Shaping a minibinder against a (p)ppGpp synthase/hydrolase

The starting design is a minibinder of 72 residues that rests its third and fourth helices against a helical face of the target, a bifunctional (p)ppGpp synthase/hydrolase from an unclassified Caudoviricetes virus. Structures and outcomes alike are computed rather than measured, with each effect on binding judged from a predicted interface.

The target sequence, possibly one domain of the protein: MEEYQSVLDTPEYKLTKIAIHAARAYYDKETFDHAKRVADYTSDNEAIPIDIRNECWCVALMHDLLEDTDYEPYELYPDYEDAYKALRLLTNKGEKYEDYCERIHNSTRTRYGQIAWFVKLADIKDHLILRDTLTDRLKEKYINGLRHLL

The starting design: MSFFEKLKKLKDEYKEKGGNSEVFEKIKEEIKNSPKAKKMLKDLFGYDDVDELSPDQEDDLDILIYPAKMAE

Modelled complex:
Amino acid sequence: MEEYQSVLDTPEYKLTKIAIHAARAYYDKETFDHAKRVADYTSDNEAIPIDIRNECWCVALMHDLLEDTDYEPYELYPDYEDAYKALRLLTNKGEKYEDYCERIHNSTRTRYGQIAWFVKLADIKDHLILRDTLTDRLKEKYINGLRHLL
Amino acid sequence: MSFFEKLKKLKDEYKEKGGNSEVFEKIKEEIKNSPKAKKMLKDLFGYDDVDELSPDQEDDLDILIYPAKMAE
Repeated sequence: MEEYQSVLDTPEYKLTKIAIHAARAYYDKETFDHAKRVADYTSDNEAIPIDIRNECWCVALMHDLLEDTDYEPYELYPDYEDAYKALRLLTNKGEKYEDYCERIHNSTRTRYGQIAWFVKLADIKDHLILRDTLTDRLKEKYINGLRHLL
Repeated sequence: MSFFEKLKKLKDEYKEKGGNSEVFEKIKEEIKNSPKAKKMLKDLFGYDDVDELSPDQEDDLDILIYPAKMAE
């Protein structure tokens, strides 16, 4: 009867559109480029379970919005609750970096915690690869964070 | 080769050749040949015509790679 199915009508695409629009509207160029690379790392990570892979990409793109911008995630709640919760987990509001990474590690018993965990892993990867800005202090910070995340 | 793989390959070539205009036109041609990619370009970014794209919109093309993968 009705056979029309469109990727544009799926919850996954709608979340992707939210992520892209928020990132385009709120990030400066440097932060946008970082967020794109982090999202790409999640897309390339075959260890990510298929059922969270789209959310990992979207949350990776959004992961600095609450920390670095005035974005309010009203579009995510309640329809995209796991993405909302993962984004909240990823937002550091003055925690010591290793405590923040440990908190994400300890959240992996939840679906949204797994999303946050994979995104943070990808985020740390980008910081360690991008040598132009990597001081000895930043390198120590991210390696220590990784010890607490893993 | 899938549309996603073609687009990604052309994007990598574009960066490798320092923003070459001939490669940019090949990217636009691949998008023109994909009805779903054209729909996404309009839906995500508001472009009614692929020819509205210029090198200044490189970021929009780069981020389109993921939704294009979803369409496959």

From the binder's third helix, Leu44 and Phe45 meet target Ile20, while Asp43 pairs with target Lys17. From the fourth, Ile63 sits among target Ile20, Phe32, Lys36, Trp57 and Leu61, and Asp59, Asp60 and Asp62 form salt bridges nearby. Each round edits the working design, the best binder so far.

What happens with Leu44Gly, in the third helix? Predicted binding is reduced. Leucine packs against target Tyr13, Lys17 and Ile20, and its backbone hydrogen-bonds to target His21. Glycine keeps that bond and adds one to Tyr13, but has no side chain to pack. The binder shifts, and its Asp59 loses the salt bridge to target Lys29. Backbone bonds apparently cannot replace the nonpolar contact.

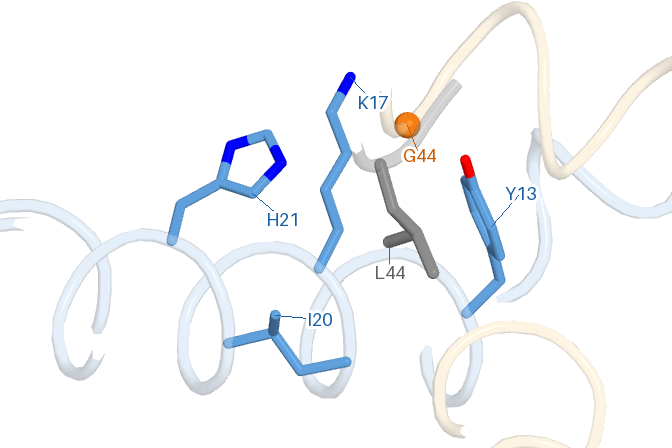
Leu44Gly beside target Tyr13, Lys17, Ile20 and His21, with the old side chain gray, the new one orange and target residues blue. Here and below, any dashes link polar atoms that lie close in one sampled model; the text counts only contacts that most of the models share.

Does the extra carbon of Asp59Glu matter in the fourth helix? It does, and predicted binding is reduced. Aspartate bridges target Lys29 and Lys36 and touches target Phe32. Glutamate holds only Lys29, while remaining near the like charge of target Asp33. The shorter acid seems better placed to serve both lysines.

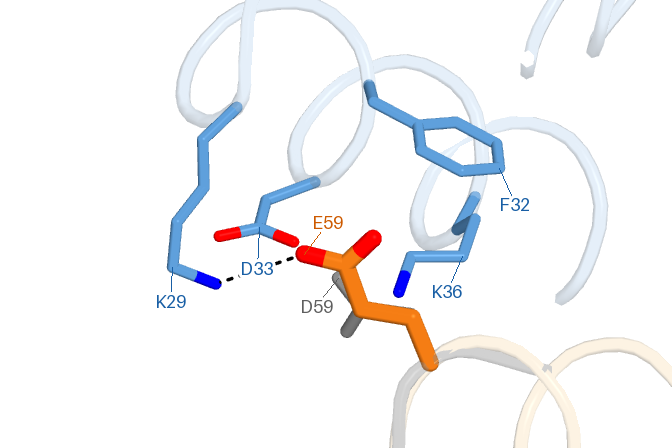
Asp59Glu with target Lys29, Phe32, Asp33 and Lys36.

How does Leu44Glu fare? Predicted binding is sharply reduced. No reliable pose emerges, so there are no new contacts to read. Although target Lys17 is close, a carboxylate is plausibly a poor substitute for leucine against target Tyr13 and Ile20, where it would have to shed water.

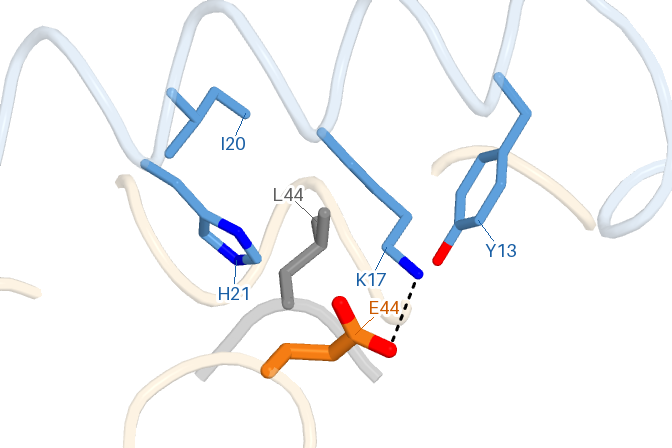
Leu44Glu with target Tyr13, Lys17, Ile20 and His21.

What about Leu44Met + Pro67Lys? The pair greatly reduces predicted binding. Methionine replaces the branched leucine with a flexible chain, and lysine brings length and charge to the fourth helix, where proline only grazes target Thr16 and Ile20. The binder's placement again becomes uncertain, and the blame cannot be divided between the edits.

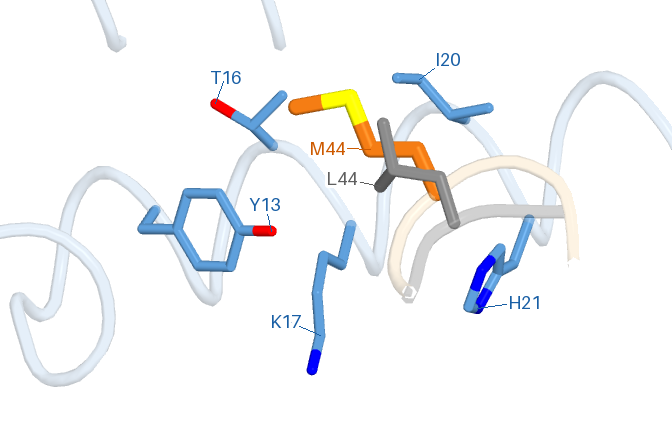
Leu44Met with target Tyr13, Thr16, Lys17, Ile20 and His21.

Where does Asp60Tyr, in the fourth helix, take us? Predicted binding is heavily reduced. Aspartate forms a salt bridge with target Arg24. Tyrosine packs against that arginine and hydrogen-bonds to it, but carries no charge, and binder Asp59 slips off target Phe32. The charge pairing appears to be worth more than the added surface.

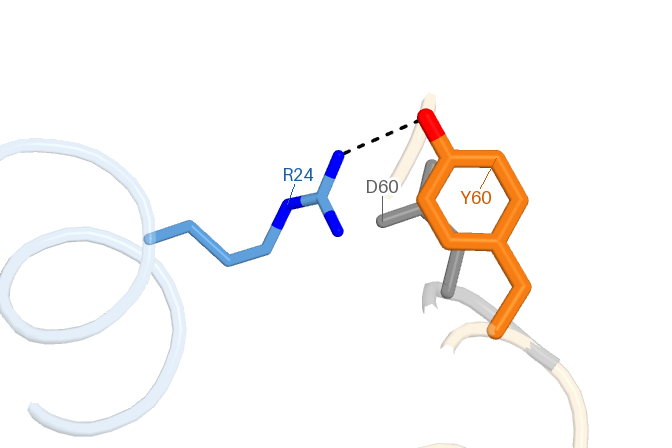
Asp60Tyr with target Arg24.

What does Ile63Leu do, keeping the size and moving the branch? It improves predicted binding. Leucine retains the contacts with target Ile20, Phe32, Lys36 and Leu61, and trades target Trp57 for Arg24. Its shape may suit this largely nonpolar pocket better, and leucine is generally more comfortable in a helix. The working design now carries Leu63.

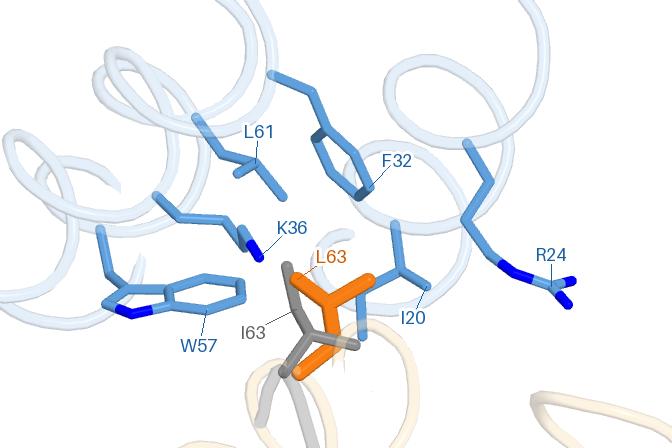
Ile63Leu with target Ile20, Arg24, Phe32, Lys36, Trp57 and Leu61.

Suppose the fourth helix takes Leu63Ile + Lys69Tyr: what follows? Predicted binding is greatly reduced. Isoleucine regains target Trp57 but loses Arg24 and Phe32. Tyrosine finds no lasting partner where lysine brushed target Ser43, and binder Asp59 lets go of target Phe32 and Lys36. The previous round suggests that isoleucine explains part of the loss, but tyrosine's share is not isolated.

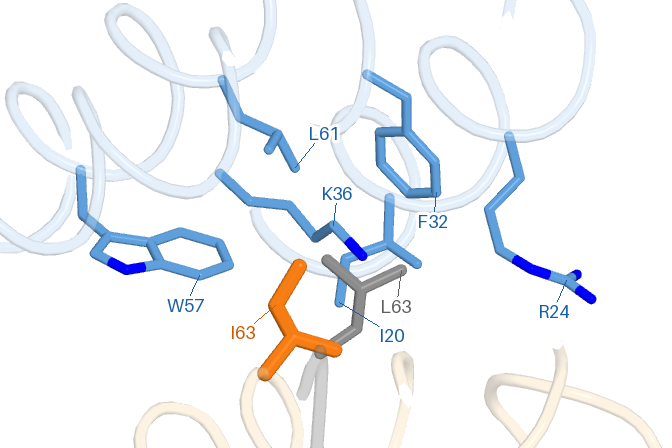
Leu63Ile with target Ile20, Arg24, Phe32, Lys36, Trp57 and Leu61.

What comes of Leu44Ala? Predicted binding is reduced by a wide margin. Alanine still touches target Lys17 and keeps the backbone bond to His21, but cannot reach Tyr13 or Ile20. Binder Met40 and Leu63 also lose those two target residues, respectively, so leucine may help seat both helices. The contacts do not explain why alanine costs more than glycine did.

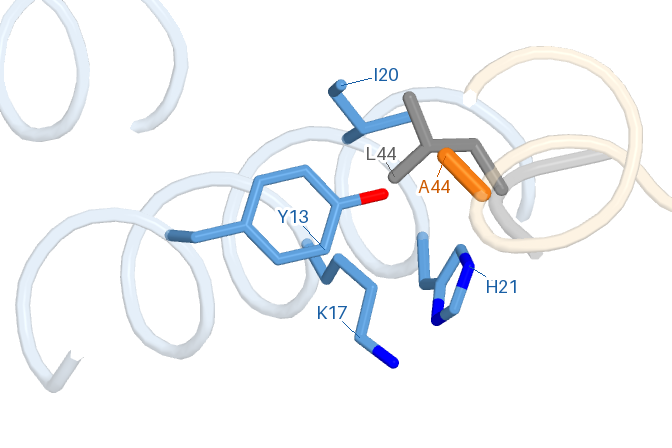
Leu44Ala with target Tyr13, Lys17, Ile20 and His21.

How does the interface respond to Asp59Leu? Predicted binding is reduced. Leucine keeps the contact with target Phe32 and removes the like-charge encounter with Asp33, but gives up the salt bridges to Lys29 and Lys36. Binder Asp62 loses its own bridge to target Lys36 too. As with glutamate, the cost seems to come from engaging the lysines less fully.

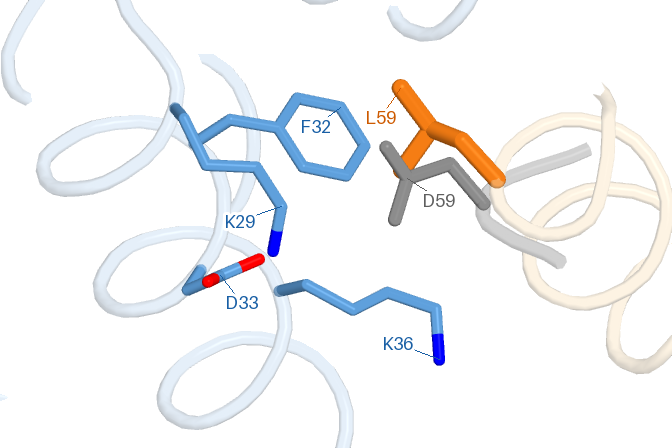
Asp59Leu with target Lys29, Phe32, Asp33 and Lys36.

What of Phe4Trp + Lys36Leu, in the binder's first and third helices? Together they improve predicted binding. Neither ring at binder position 4 makes lasting contact with the target. Nor does the binder's Lys36, whereas its leucine replacement packs against target Tyr4. That contact is a plausible gain, but tryptophan could act through the binder's fold, so neither edit gets sole credit. Both enter the working design.

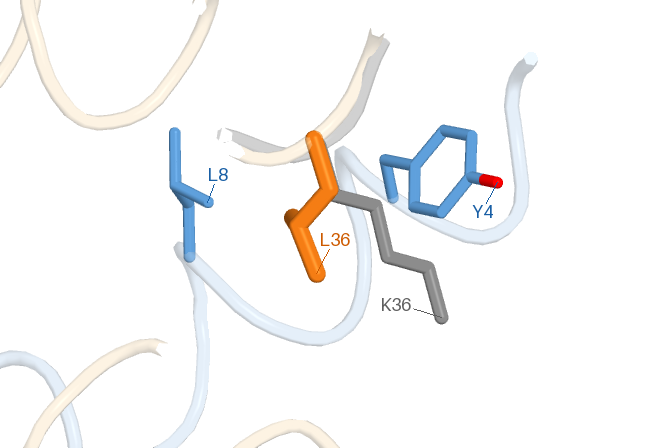
Lys36Leu with target Tyr4 and Leu8.

Does Leu36Thr make a difference? Predicted binding is essentially unchanged. Threonine is smaller and more polar, yet it packs against target Tyr4 as leucine does, which suggests that this edge of the interface has some latitude. The working design keeps leucine.

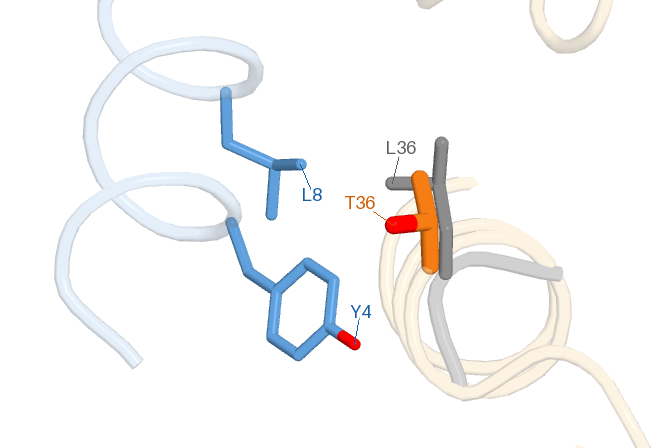
Leu36Thr with target Tyr4 and Leu8.

What happens when Asp60Gln exchanges an acid for an amide? Predicted binding is sharply reduced. Glutamine touches and hydrogen-bonds to target Arg24, but the salt bridge is gone, as is the one between binder Asp59 and target Lys36. Binder Tyr47 and the Leu44 backbone also bond to the arginine without making up the loss. As with tyrosine, neutral partners seem insufficient.

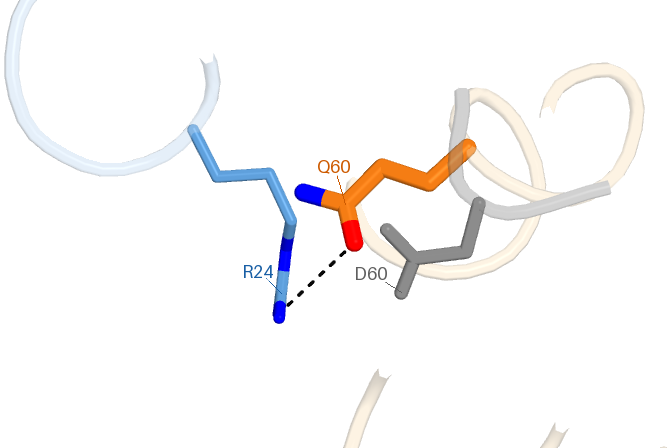
Asp60Gln with target Arg24.

How does Phe45Ala play out in the third helix? It strongly reduces predicted binding. The phenylalanine ring lies against target Ile20 and Arg24, while alanine offers only a backbone hydrogen bond to Arg24. Binder Leu63 also loses target Leu61. The ring probably supplies nonpolar cover that a methyl group cannot.

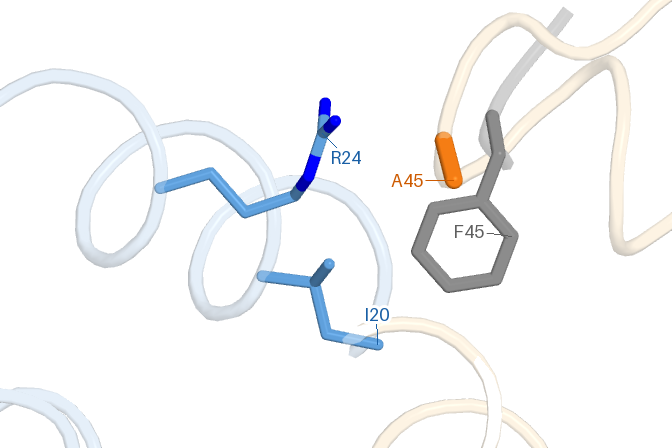
Phe45Ala with target Ile20 and Arg24.

And Lys39Leu, earlier in the same helix? Predicted binding stays about the same. Lysine packs against target Tyr4, Gln5 and Leu8 without forming a salt bridge, and leucine keeps Tyr4 and Leu8. The hydrocarbon portion of either side chain seems enough here. Lysine stays in the working design.

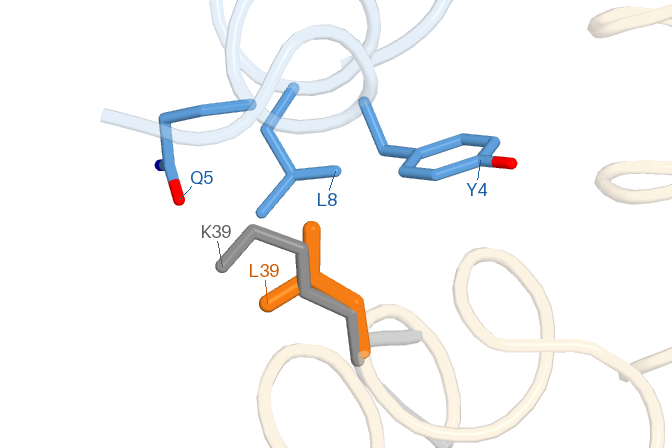
Lys39Leu with target Tyr4, Gln5 and Leu8.

What does reversing a charge with Asp43Lys do? Predicted binding is greatly reduced. From the third helix, aspartate hydrogen-bonds to target Tyr13, pairs with Lys17 and touches Leu8. Lysine keeps Leu8 and makes a backbone bond to Lys17, but loses the Tyr13 bond and the salt bridge. Bringing a positive charge near the target's lysine probably adds to the cost.

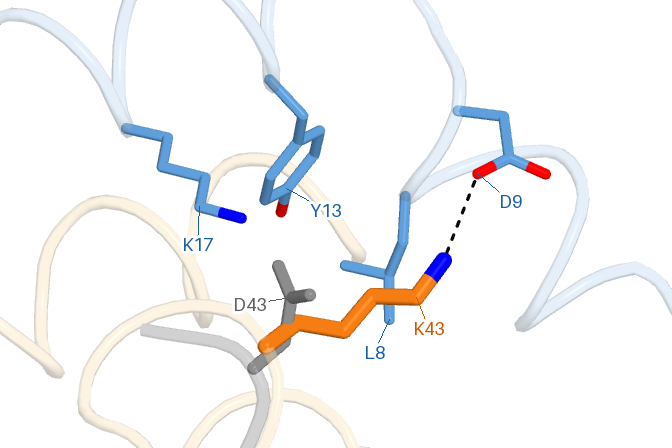
Asp43Lys with target Leu8, Asp9, Tyr13 and Lys17.

How does Pro67Gln affect the design? It reduces predicted binding. Proline rests on target Thr16, and glutamine reaches Tyr13 as well. However, binder Leu63 gives up target Lys36 and Leu61 for Trp57, and binder Lys69 loses a hydrogen bond to the backbone of target Ser43. Proline often disrupts helices, but here its compact ring may help position the fourth.

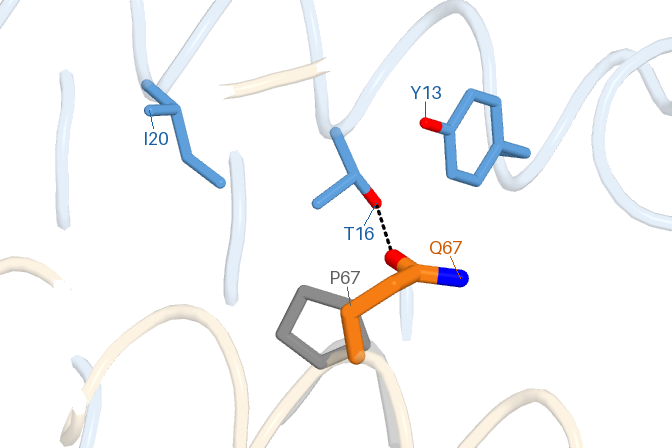
Pro67Gln with target Tyr13, Thr16 and Ile20.

What should we expect from Leu36Glu + Leu63Ile? Predicted binding is heavily reduced. Glutamate leaves target Tyr4 to touch Leu8 and hydrogen-bond to Ser6, and binder Pro35 loses Tyr4 too. Isoleucine retains only target Ile20 and Phe32, while binder Asp59 loses its bridge to target Lys36. Isoleucine has already ranked below leucine, but glutamate is not tested alone, so its part is uncertain.

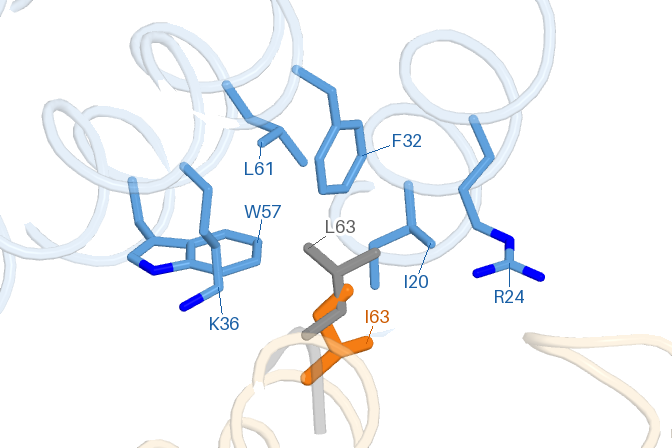
Leu63Ile with target Ile20, Arg24, Phe32, Lys36, Trp57 and Leu61.

Where does Asp60Gly leave things? Predicted binding is reduced, and by a lot. Glycine makes no lasting target contact, and a hydrogen bond from binder Tyr47 to target Arg24 does not compensate for the salt bridge. Glycine may also loosen the helix, but what it shares with tyrosine and glutamine is the missing negative charge, the likeliest common cause.

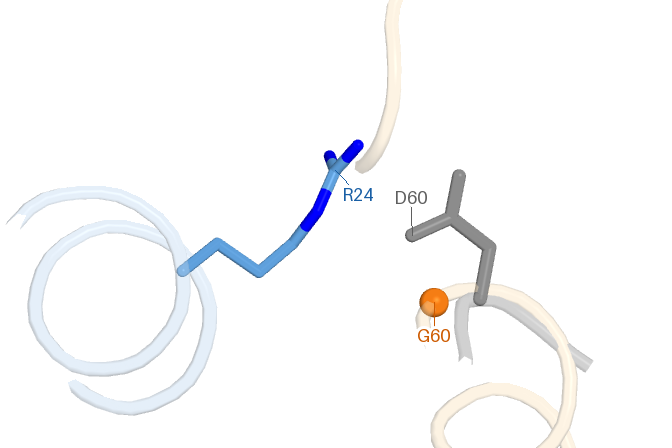
Asp60Gly with target Arg24.

What is the effect of Phe45Tyr + Asp59Glu? The combination reduces predicted binding. Tyrosine preserves the ring's contacts with target Ile20 and Arg24. Glutamate keeps target Lys29 and Phe32 but again misses Lys36, and binder Leu63 trades target Arg24 for Trp57. Glutamate alone was unfavorable earlier and could account for this result, leaving the effect of tyrosine's hydroxyl unknown.

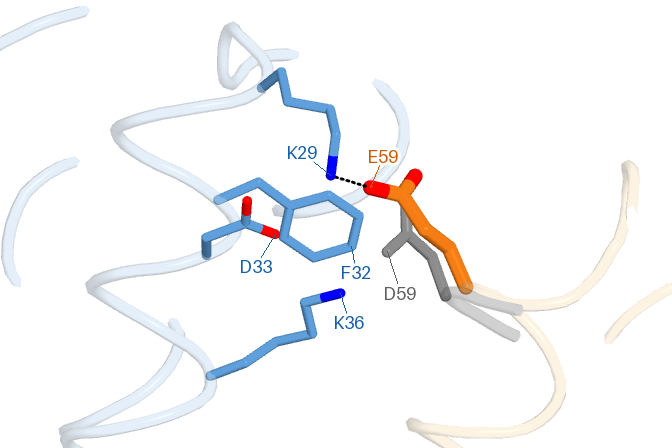
Asp59Glu with target Lys29, Phe32, Asp33 and Lys36.

The best design overall carries Phe4Trp + Lys36Leu + Ile63Leu. Its modelled interface is confident, and its predicted binding is greatly improved over the start.

Its sequence: MSFWEKLKKLKDEYKEKGGNSEVFEKIKEEIKNSPLAKKMLKDLFGYDDVDELSPDQEDDLDLLIYPAKMAE

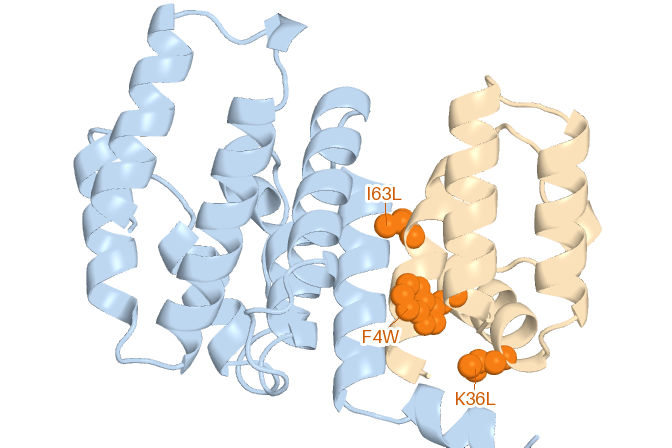
The whole final complex, with the target pale blue, the binder pale orange and the side chains that differ from the start as orange spheres.

So what does this target want from a binder? The predictions favor a nonpolar center around target Ile20, with leucine at binder position 44, an aromatic ring at 45 and leucine rather than isoleucine at 63. Around it they favor aspartates facing positive charges: binder Asp43 for target Lys17, Asp60 for target Arg24, and Asp59 for target Lys29 and Lys36. Binder Asp62, Tyr66 and Met70 also make contact, but no edit tests them.

Near target Tyr4 the predictions allow more freedom, accepting leucine or threonine at binder position 36 and lysine or leucine at 39. Trp4 is favored only as tested, alongside the edit at 36, and proline is preferred to glutamine at 67. The changes they disfavor are shrinking the side chains at 44 or 45, putting an acid at 44, lengthening or neutralizing Asp59, neutralizing Asp60 and reversing the charge of Asp43.